Engineer: The target is a DUF3783 domain-containing protein from Eubacteriales, possibly a single domain of it: MSVKPTILIYNFTDRKRKNKIQAFCGMHGIRVKMVAKEDYGRAIRTLFEASLEVPDGDCKQEVLESFDDEMLVMCQLGRQMDLLLNYLRKERVHIPLKAVLTPVNQEWDSVRLYHEIKSEHEQMTGQPLKK

The starting binder is a nanobody, numbered sequentially along its chain: EVQLQASGGGLVQAGGSLRLSCAASRSLLRTYESGWYRQAPGKQRELVASIRSPGNTDYPDSVKGRFAISRDNAENTVYLQMNSLKPEDTAVYYCNTIGISLSSFWGQGTQVTVSS

Folding the sequences together gives this model.
Amino acid sequence: MSVKPTILIYNFTDRKRKNKIQAFCGMHGIRVKMVAKEDYGRAIRTLFEASLEVPDGDCKQEVLESFDDEMLVMCQLGRQMDLLLNYLRKERVHIPLKAVLTPVNQEWDSVRLYHEIKSEHEQMTGQPLKK
Amino acid sequence: EVQLQASGGGLVQAGGSLRLSCAASRSLLRTYESGWYRQAPGKQRELVASIRSPGNTDYPDSVKGRFAISRDNAENTVYLQMNSLKPEDTAVYYCNTIGISLSSFWGQGTQVTVSS
């Protein structure tokens, strides 16, 4: 297998909630990567495929937009996705913006993904995302 | 808004075939998973077929080898081919899609009745 199960996390500042996520992932062999705002312009594929080396200038772009909401992206988790989701529910770690990475959306940048899943959340609830 | 329209149900004799269709109002390329579920009177709704990006399918043992799910992205339609139907396959069949944020969108059901 060329890609390890990975979650990308954005803007998690609460140490207790982040530690719960990291503990579960460590137990289950899931890599956790915090995505910095300067990387928001990169294709998401390049953020979780550790074997991809980014040549100067190819995957780095000037970041014109950022966001501060927490977001969690599940990359190649397979059967472990349900285990993680159940764990977050039981531990009451509420993360309204979650996404599954697919062959299509892995080519998007983080800003596009954020807007797509925020829109999907609002369609489901009829309400804007609450902070 | 996502709208799903399921069709193709009906009455069929045991051993027969039906094909169900589920037309989506937005691109299936933005979905993670599509599925067919069924619910018989007095029973819980159960999964009978799923297809997830990029094309992996899954079936419970009760229908494996008899049912086949497929997806046509150009027509934004998910299909369920049901062969070798049995009276125990009688149920209301529902399609759904699951977006990349794991939000579920459901269509109206279509009745399948298999006579012995």
């Amino acid at each position: 297998m060329s890609v390890k199960p990975t979650i990308l996390i954005y803007n998690f500042t609460d140490r207790k909630r982040k530690n719960k996520i990291q503990a579960f992932c460590g137990m289950h062999g899931i890599r956790v990567k915090m995505v910095a705002k300067e990387d928001y312009g990169r294709a998401i594929r390049t953020l979780f495929e550790a074997s991809l080396e980014v040549p100067d200038g190819d995957c780095k772009q000037e970041v014109l937009e950022s966001f501060d909401d927490e977001m969690l992206v599940m990359c190649q988790l397979g059967r472990q996705m349900d285990l993680l989701l159940n764990y977050l529910r039981k531990e009451r770690v509420h993360i309204p913006l979650k996404a599954v990475l697919t062959p299509v959306n892995q080519e998007w940048d983080s800003v596009r993904l954020y807007h797509e899943i925020k829109s999907e959340h609002e369609q489901m609830t009829g309400q804007p995302l609450k902070k | 808004e996502v709208q799903l329209q399921a069709s193709g149900g009906g009455l069929v004799q045991a051993g027969g075939s039906l094909r169900l269709s589920c037309a989506a109002s937005r691109s299936l390329l933005r979905t993670y998973e599509s599925g067919w579920y069924r619910q018989a009177p007095g029973k819980q709704r159960e999964l009978v077929a799923s297809i997830r990006s990029p094309g992996n399918t899954d079936y419970p043992d009760s229908v494996k080898g008899r049912f086949a799910i497929s997806r046509d992205n150009a027509e934004n339609t998910v299909y369920l081919q049901m062969n070798s139907l049995k009276p125990e396959d009688t149920a209301v069949y529902y399609c759904n899609t699951i977006g990349i944020s794991l939000s579920s969108f459901w269509g109206q059901g279509t009745q399948v009745t298999v006579s012995s």

Where does it sit?

Analyst: Its CDR3 lies between the target's Val100 strand and the helix bearing Ile117, Glu120 and Met124. CDR1 forms salt bridges with target Glu116 and Glu120, while CDR2 rests on target Thr102 and Pro103. All structures and binding changes here are computed, and none is confirmed by measurement.

Engineer: The first round is Gly99→Asp in CDR3, where the glycine grazes target Glu120. Does it damage the interface?

Analyst: Yes, predicted binding suffers, and no reliable pose emerges. A carboxylate beside Glu120 probably repels it. The starting sequence remains the working design.

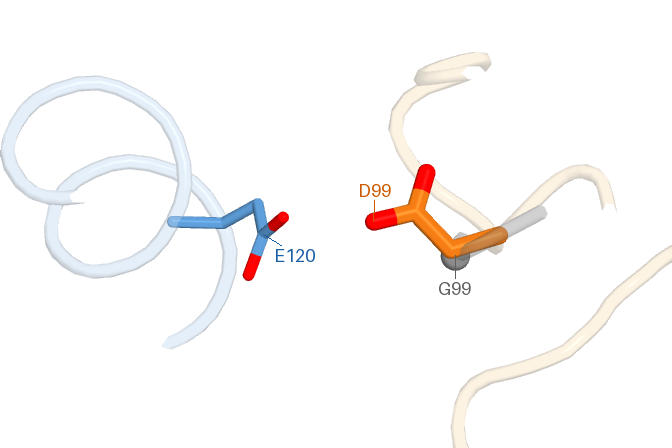
Gly99→Asp beside target Glu120, with the old side chain gray, the new one orange and target residues blue. The close-ups each come from a single predicted structure, whose polar contacts are dashed; the text counts only contacts that most of the models share.

Engineer: Could Leu29→Met with Ile100→Tyr weaken the interaction? Leu29 in CDR1 brushes target Val104. Ile100 pairs backbones with target Val100 and contacts Trp108 and Ile117.

Analyst: Yes, it is predicted to weaken greatly, with no dependable pose, so both are dropped. Tyrosine may be too bulky there, though neither substitution is isolated.

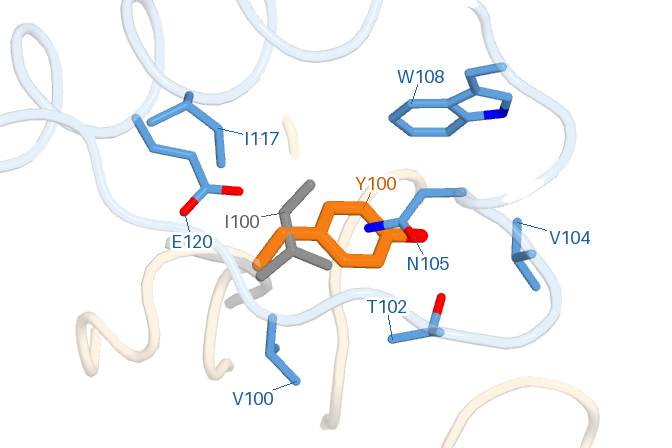
Ile100→Tyr among target Val100, Trp108, Ile117 and Glu120.

Engineer: Evaluate Leu29→Glu alone, at that same light contact with target Val104.

Analyst: It is predicted to outperform the starting sequence and becomes the working design. Glu29 still only brushes Val104. Binder Val2 and Arg26 gain target Gln123, while Arg26 loses its salt bridge and CDR3 loses target Ile117. These shifts don't clearly explain the gain.

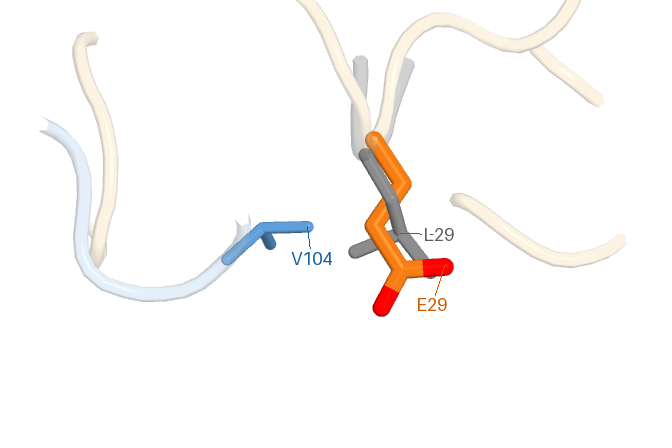
Leu29→Glu near target Val104.

Engineer: Do Pro54→Leu and Gly99→Gln weaken or strengthen the grip? Pro54 in CDR2 rests on target Pro103, and Gly99 skims target Glu120.

Analyst: They weaken the predicted grip and are discarded. Leu54 keeps Pro103 and Gln99 presses on Glu120, but binder Ile100 loses a backbone hydrogen bond to Glu120. A longer residue at 99 may displace the loop.

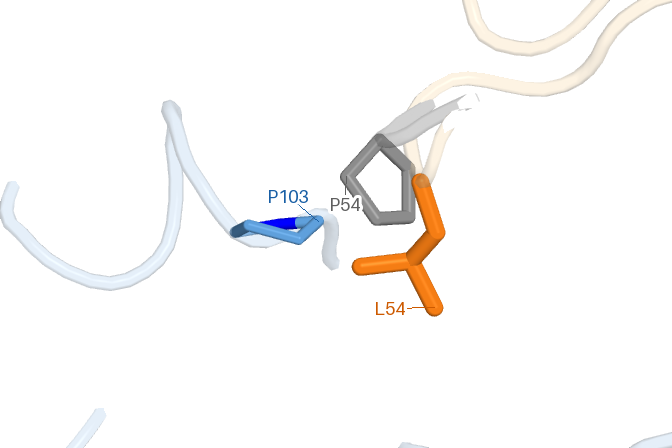
Pro54→Leu against target Pro103.

Engineer: Do Thr31→Ser, Gly99→Leu and Ile100→Pro leave binding intact? Thr31 has no lasting contact, Gly99 grazes target Glu120, and Ile100's backbone bonds to target Val100 and Glu120.

Analyst: No, they impair predicted binding, so the working design stands. Ser31 stays free and Leu99 meets Glu120. Pro100 keeps the Val100 bond but loses the other, plausibly because proline has no amide hydrogen.

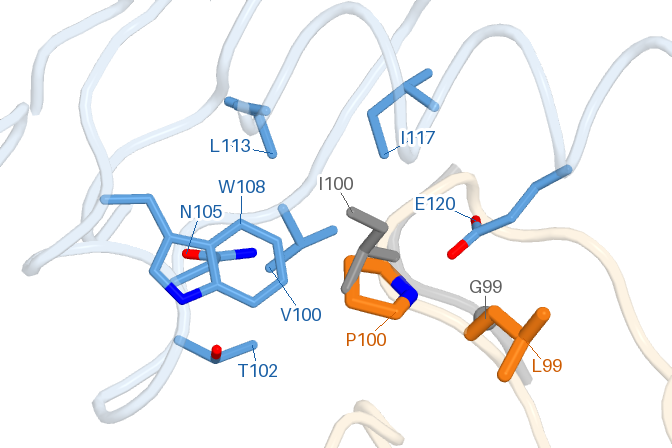
Ile100→Pro and Gly99→Leu near target Val100, Trp108 and Glu120.

Engineer: Do Glu29→Phe and Ile100→Trp damage the interface? Glu29 brushes target Val104, and Ile100 makes those same backbone bonds.

Analyst: Yes, predicted binding suffers badly, and neither is kept. No trustworthy pose remains. Another large ring at 100 suggests crowding, although removing Glu29 may also cost something.

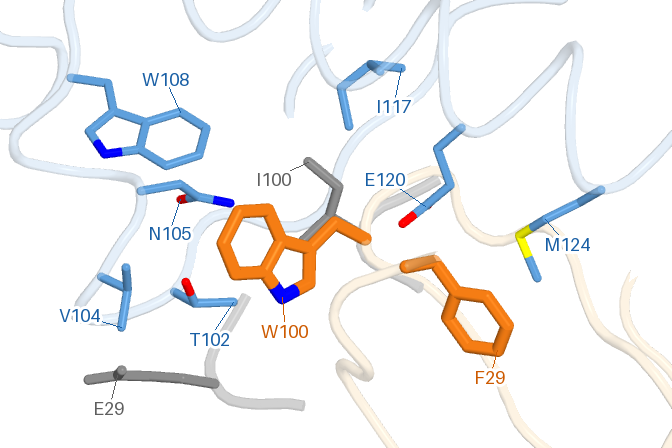
Ile100→Trp and Glu29→Phe near target Val104, Trp108 and Ile117.

Engineer: Could Gly99→Arg, Ile100→Thr and Leu102→Phe weaken the interaction? Gly99 and Ile100 adjoin target Glu120, while Leu102 lies on target Met81 and Val100.

Analyst: Yes, they likely weaken it and are set aside. Arg99 forms a salt bridge with Glu120, and Phe102 reaches target Met74, Leu85, Lys98 and Ala99. Thr100 touches target Thr102 but loses the Glu120 backbone bond, which may outweigh those additions.

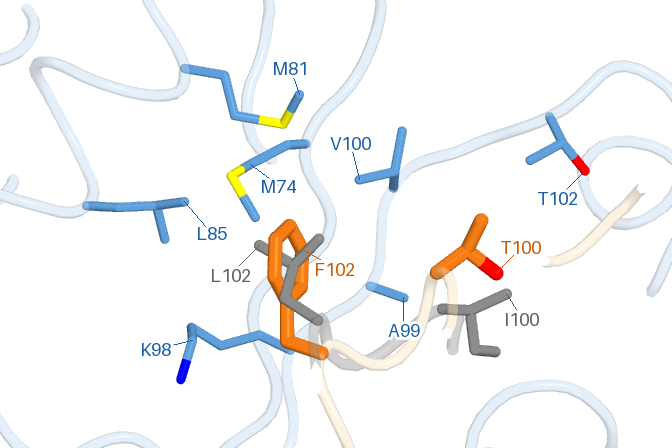
Ile100→Thr and Leu102→Phe near target Met74, Met81, Leu85 and Val100.

Engineer: Evaluate Gly99→Asn, Leu102→Phe and Ser103→Phe. The first two start as before, and Ser103 touches target Met124.

Analyst: They probably underperform the working design, which stays. Asn99 hydrogen-bonds to target Glu120, Phe102 spreads across the hydrophobic patch, and Phe103 adds target Glu120, His121 and Thr125. Yet binder Ile100 again loses its Glu120 bond, so the added bulk may shift the backbone.

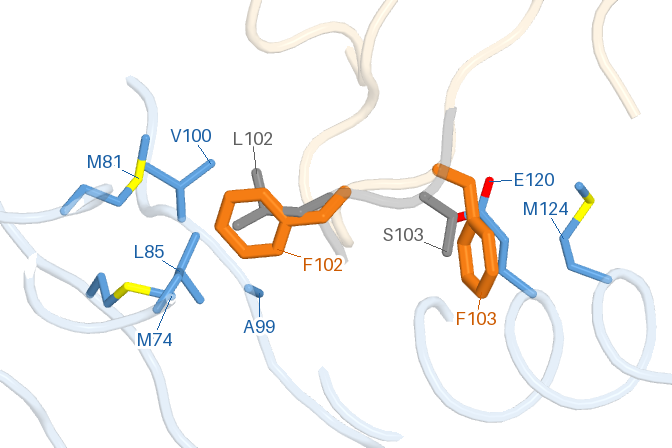
Leu102→Phe and Ser103→Phe near target Met81, Leu85, Glu120 and Met124.

Engineer: Do Pro54→Asp and Ser101→Ala weaken or strengthen the grip? Pro54 contacts target Pro103, and Ser101 bonds to target Glu120 through both backbone and side chain.

Analyst: They strengthen it in the prediction, and both join the working design. Asp54 keeps Pro103. Ala101 retains the backbone bond and nestles against target Ile117 and Glu120. A methyl may suit that partly hydrophobic spot better than a hydroxyl, though Asp54 could contribute.

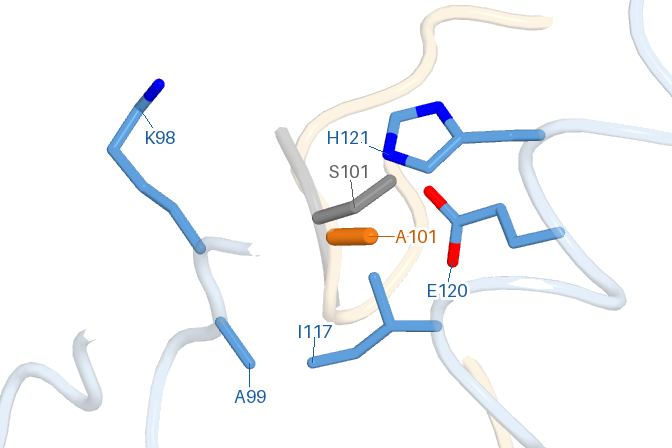
Ser101→Ala near target Ile117, Glu120 and His121.

Engineer: Do Tyr32→Trp, Asp54→Ser and Ile100→Arg leave binding intact? Tyr32 covers target Met81 and Val100, Asp54 touches target Pro103, and Ile100 meets target Val100, Trp108 and Glu120.

Analyst: No, predicted binding falls sharply, with no credible pose, and none is retained. Larger side chains at 32 or 100 may overfill the interface.

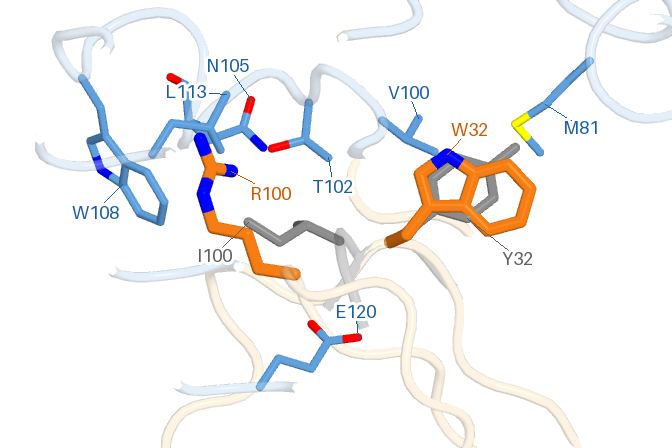
Ile100→Arg and Tyr32→Trp, laid onto the earlier design's pose, near target Met81, Val100 and Trp108.

Engineer: Thr57 in CDR2 makes no persistent contact. Does Thr57→Ile damage the interface?

Analyst: No, binding likely holds at about the same level. Ile57 also stays clear of the target, which probably explains it. The working design keeps threonine.

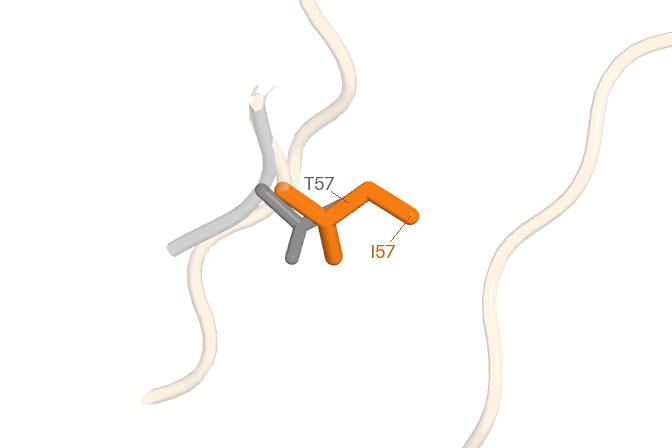
Thr57→Ile, with no target residue close enough to draw.

Engineer: Could Ile100→Pro alone weaken the interaction? The isoleucine leans on target Trp108 and bonds through its backbone to target Val100 and Glu120.

Analyst: Yes, it likely does, so isoleucine stays. Pro100 keeps the Val100 bond and touches target Ile117, but gives up Trp108 and Glu120. The position appears to need both its hydrophobic reach and a free backbone amide.

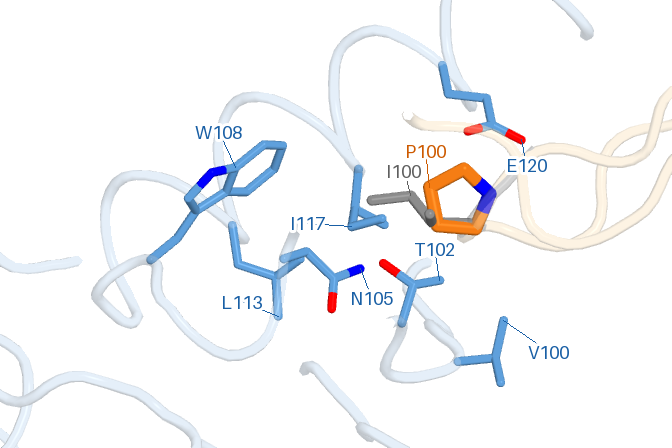
Ile100→Pro near target Val100, Trp108, Ile117 and Glu120.

Engineer: Evaluate Ser104→Val in CDR3, where the serine just reaches target Met124.

Analyst: It probably matches the working design and isn't adopted. Valine's contact is equally faint, suggesting a peripheral position.

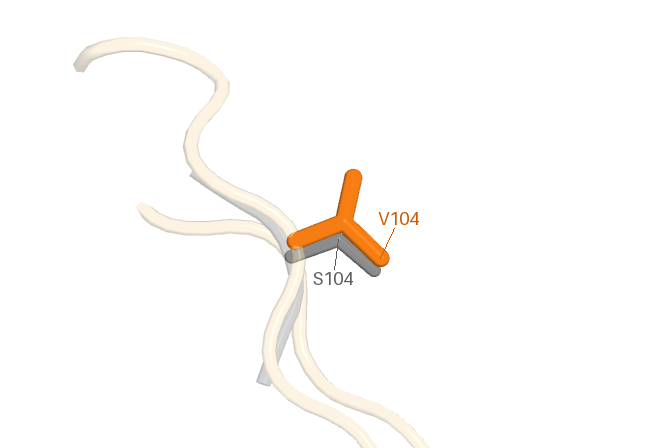
Ser104→Val, with no target residue near enough to show.

Engineer: Do Gly99→His and Ser103→Leu weaken or strengthen the grip? Gly99 skims target Glu120, while Ser103 hydrogen-bonds to it and touches target Met124.

Analyst: They greatly weaken the predicted grip and are dropped. Both new residues contact Glu120, but its hydrogen bonds from binder positions 100, 101 and 103 disappear. Packing seems a poor replacement for that polar network.

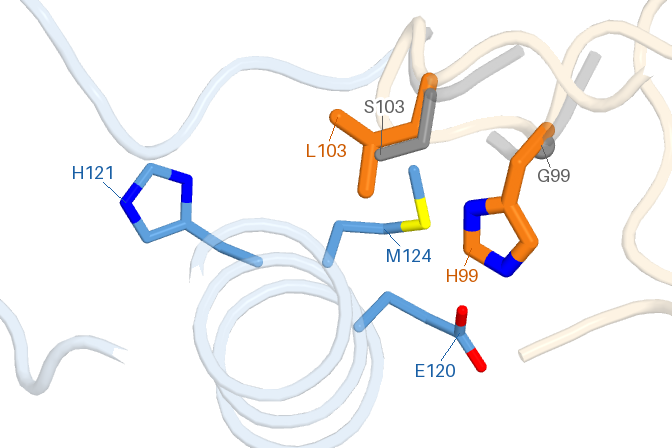
Ser103→Leu and Gly99→His near target Glu120, His121 and Met124.

Engineer: Do Arg30→Tyr, Asn56→Thr and Gly99→Ser leave binding intact? Arg30 forms a salt bridge with target Glu116 but sits near the like-charged target Arg112. Asn56 has no regular partner, and Gly99 grazes target Glu120.

Analyst: Yes, predicted binding is essentially untouched, and the working design stands. Tyr30 contacts target Trp108 and hydrogen-bonds to Arg112 and Glu116, while Thr56 stays free. Ser99 bonds to Glu120 as binder Ile100 lets go of it. Gains and losses may cancel.

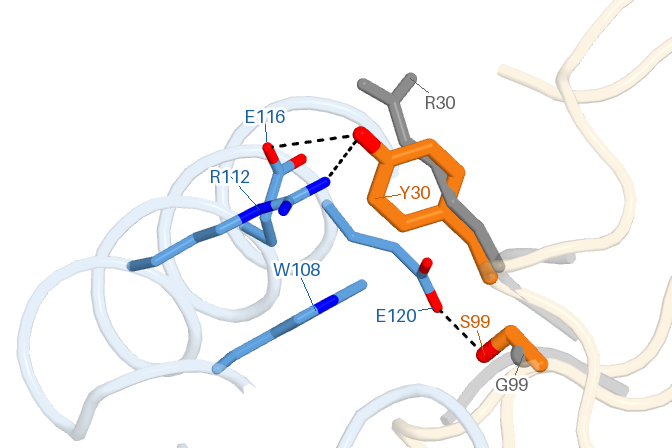
Arg30→Tyr and Gly99→Ser near target Trp108, Arg112, Glu116 and Glu120.

Engineer: Do Leu28→Ser, Arg30→Tyr and Ser103→Asn damage the interface? Leu28 has no stable contact, Arg30 sits by target Glu116 and Arg112, and Ser103 engages target Glu120 and Met124.

Analyst: No, they likely benefit binding, and all enter the working design. Ser28 stays free, and Tyr30 lies on target Trp108 and Glu116. Asn103 preserves serine's contacts and adds a hydrogen bond to target His121. That bond and relief of the charge repulsion may both help, but neither is isolated.

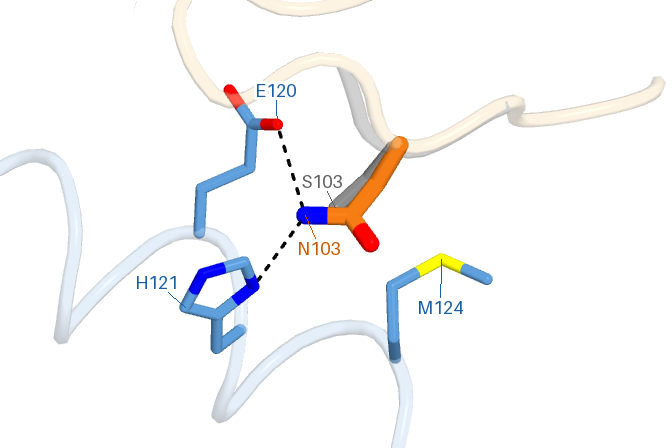
Ser103→Asn near target Glu120, His121 and Met124.

Engineer: Could Tyr30→Gly weaken the interaction, given the ring's contact with target Trp108 and Glu116?

Analyst: Unlikely; predicted binding stays similar, and the working design keeps tyrosine. Gly30 only skims target Glu120, while binder Glu29 settles against target Val104. The ring's packing therefore seems dispensable.

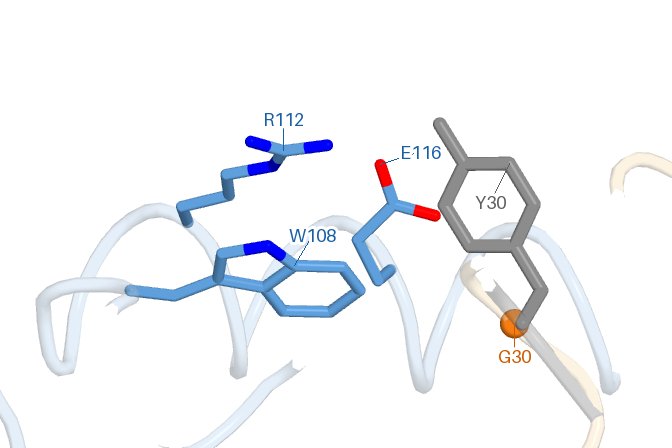
Tyr30→Gly near target Trp108, Arg112 and Glu116.

Engineer: Which design comes out best overall?

Analyst: The one carrying Leu28→Ser, Leu29→Glu, Arg30→Tyr, Pro54→Asp, Ser101→Ala and Ser103→Asn, predicted to bind far better than the start, with a confidently modelled interface: EVQLQASGGGLVQAGGSLRLSCAASRSSEYTYESGWYRQAPGKQRELVASIRSDGNTDYPDSVKGRFAISRDNAENTVYLQMNSLKPEDTAVYYCNTIGIALNSFWGQGTQVTVSS

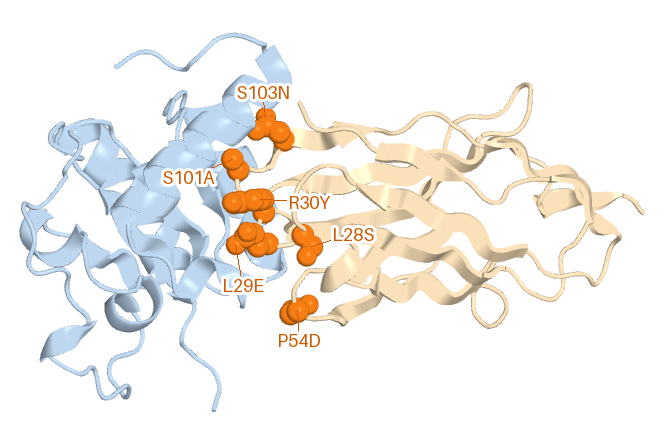
The final complex, with the target pale blue, the binder pale orange and side chains that differ from the start as orange spheres.

Engineer: What does this target want from a binder?

Analyst: The predictions favor a CDR3 that pairs backbones with target Val100 and surrounds target Glu120 with hydrogen bonds. That means glycine at binder position 99, perhaps serine, then isoleucine at 100 against target Trp108 and a small residue like alanine at 101 against target Ile117. At 103 they favor a compact polar side chain, with asparagine reaching target His121.

Binder Tyr32 and Leu102 cover the hydrophobic patch around target Met81 and Val100, and binder Phe105 rests on target Met124. Glutamate is favored at 29, where it ends up in a salt bridge with target Arg112. Positions 30, 57 and 104 look tolerant.

The predictions argue against aspartate at 99 and proline at 100. Judging from combined substitutions, they also discourage bulky residues at 99, 100 and 103, especially where extra packing costs hydrogen bonds to target Glu120.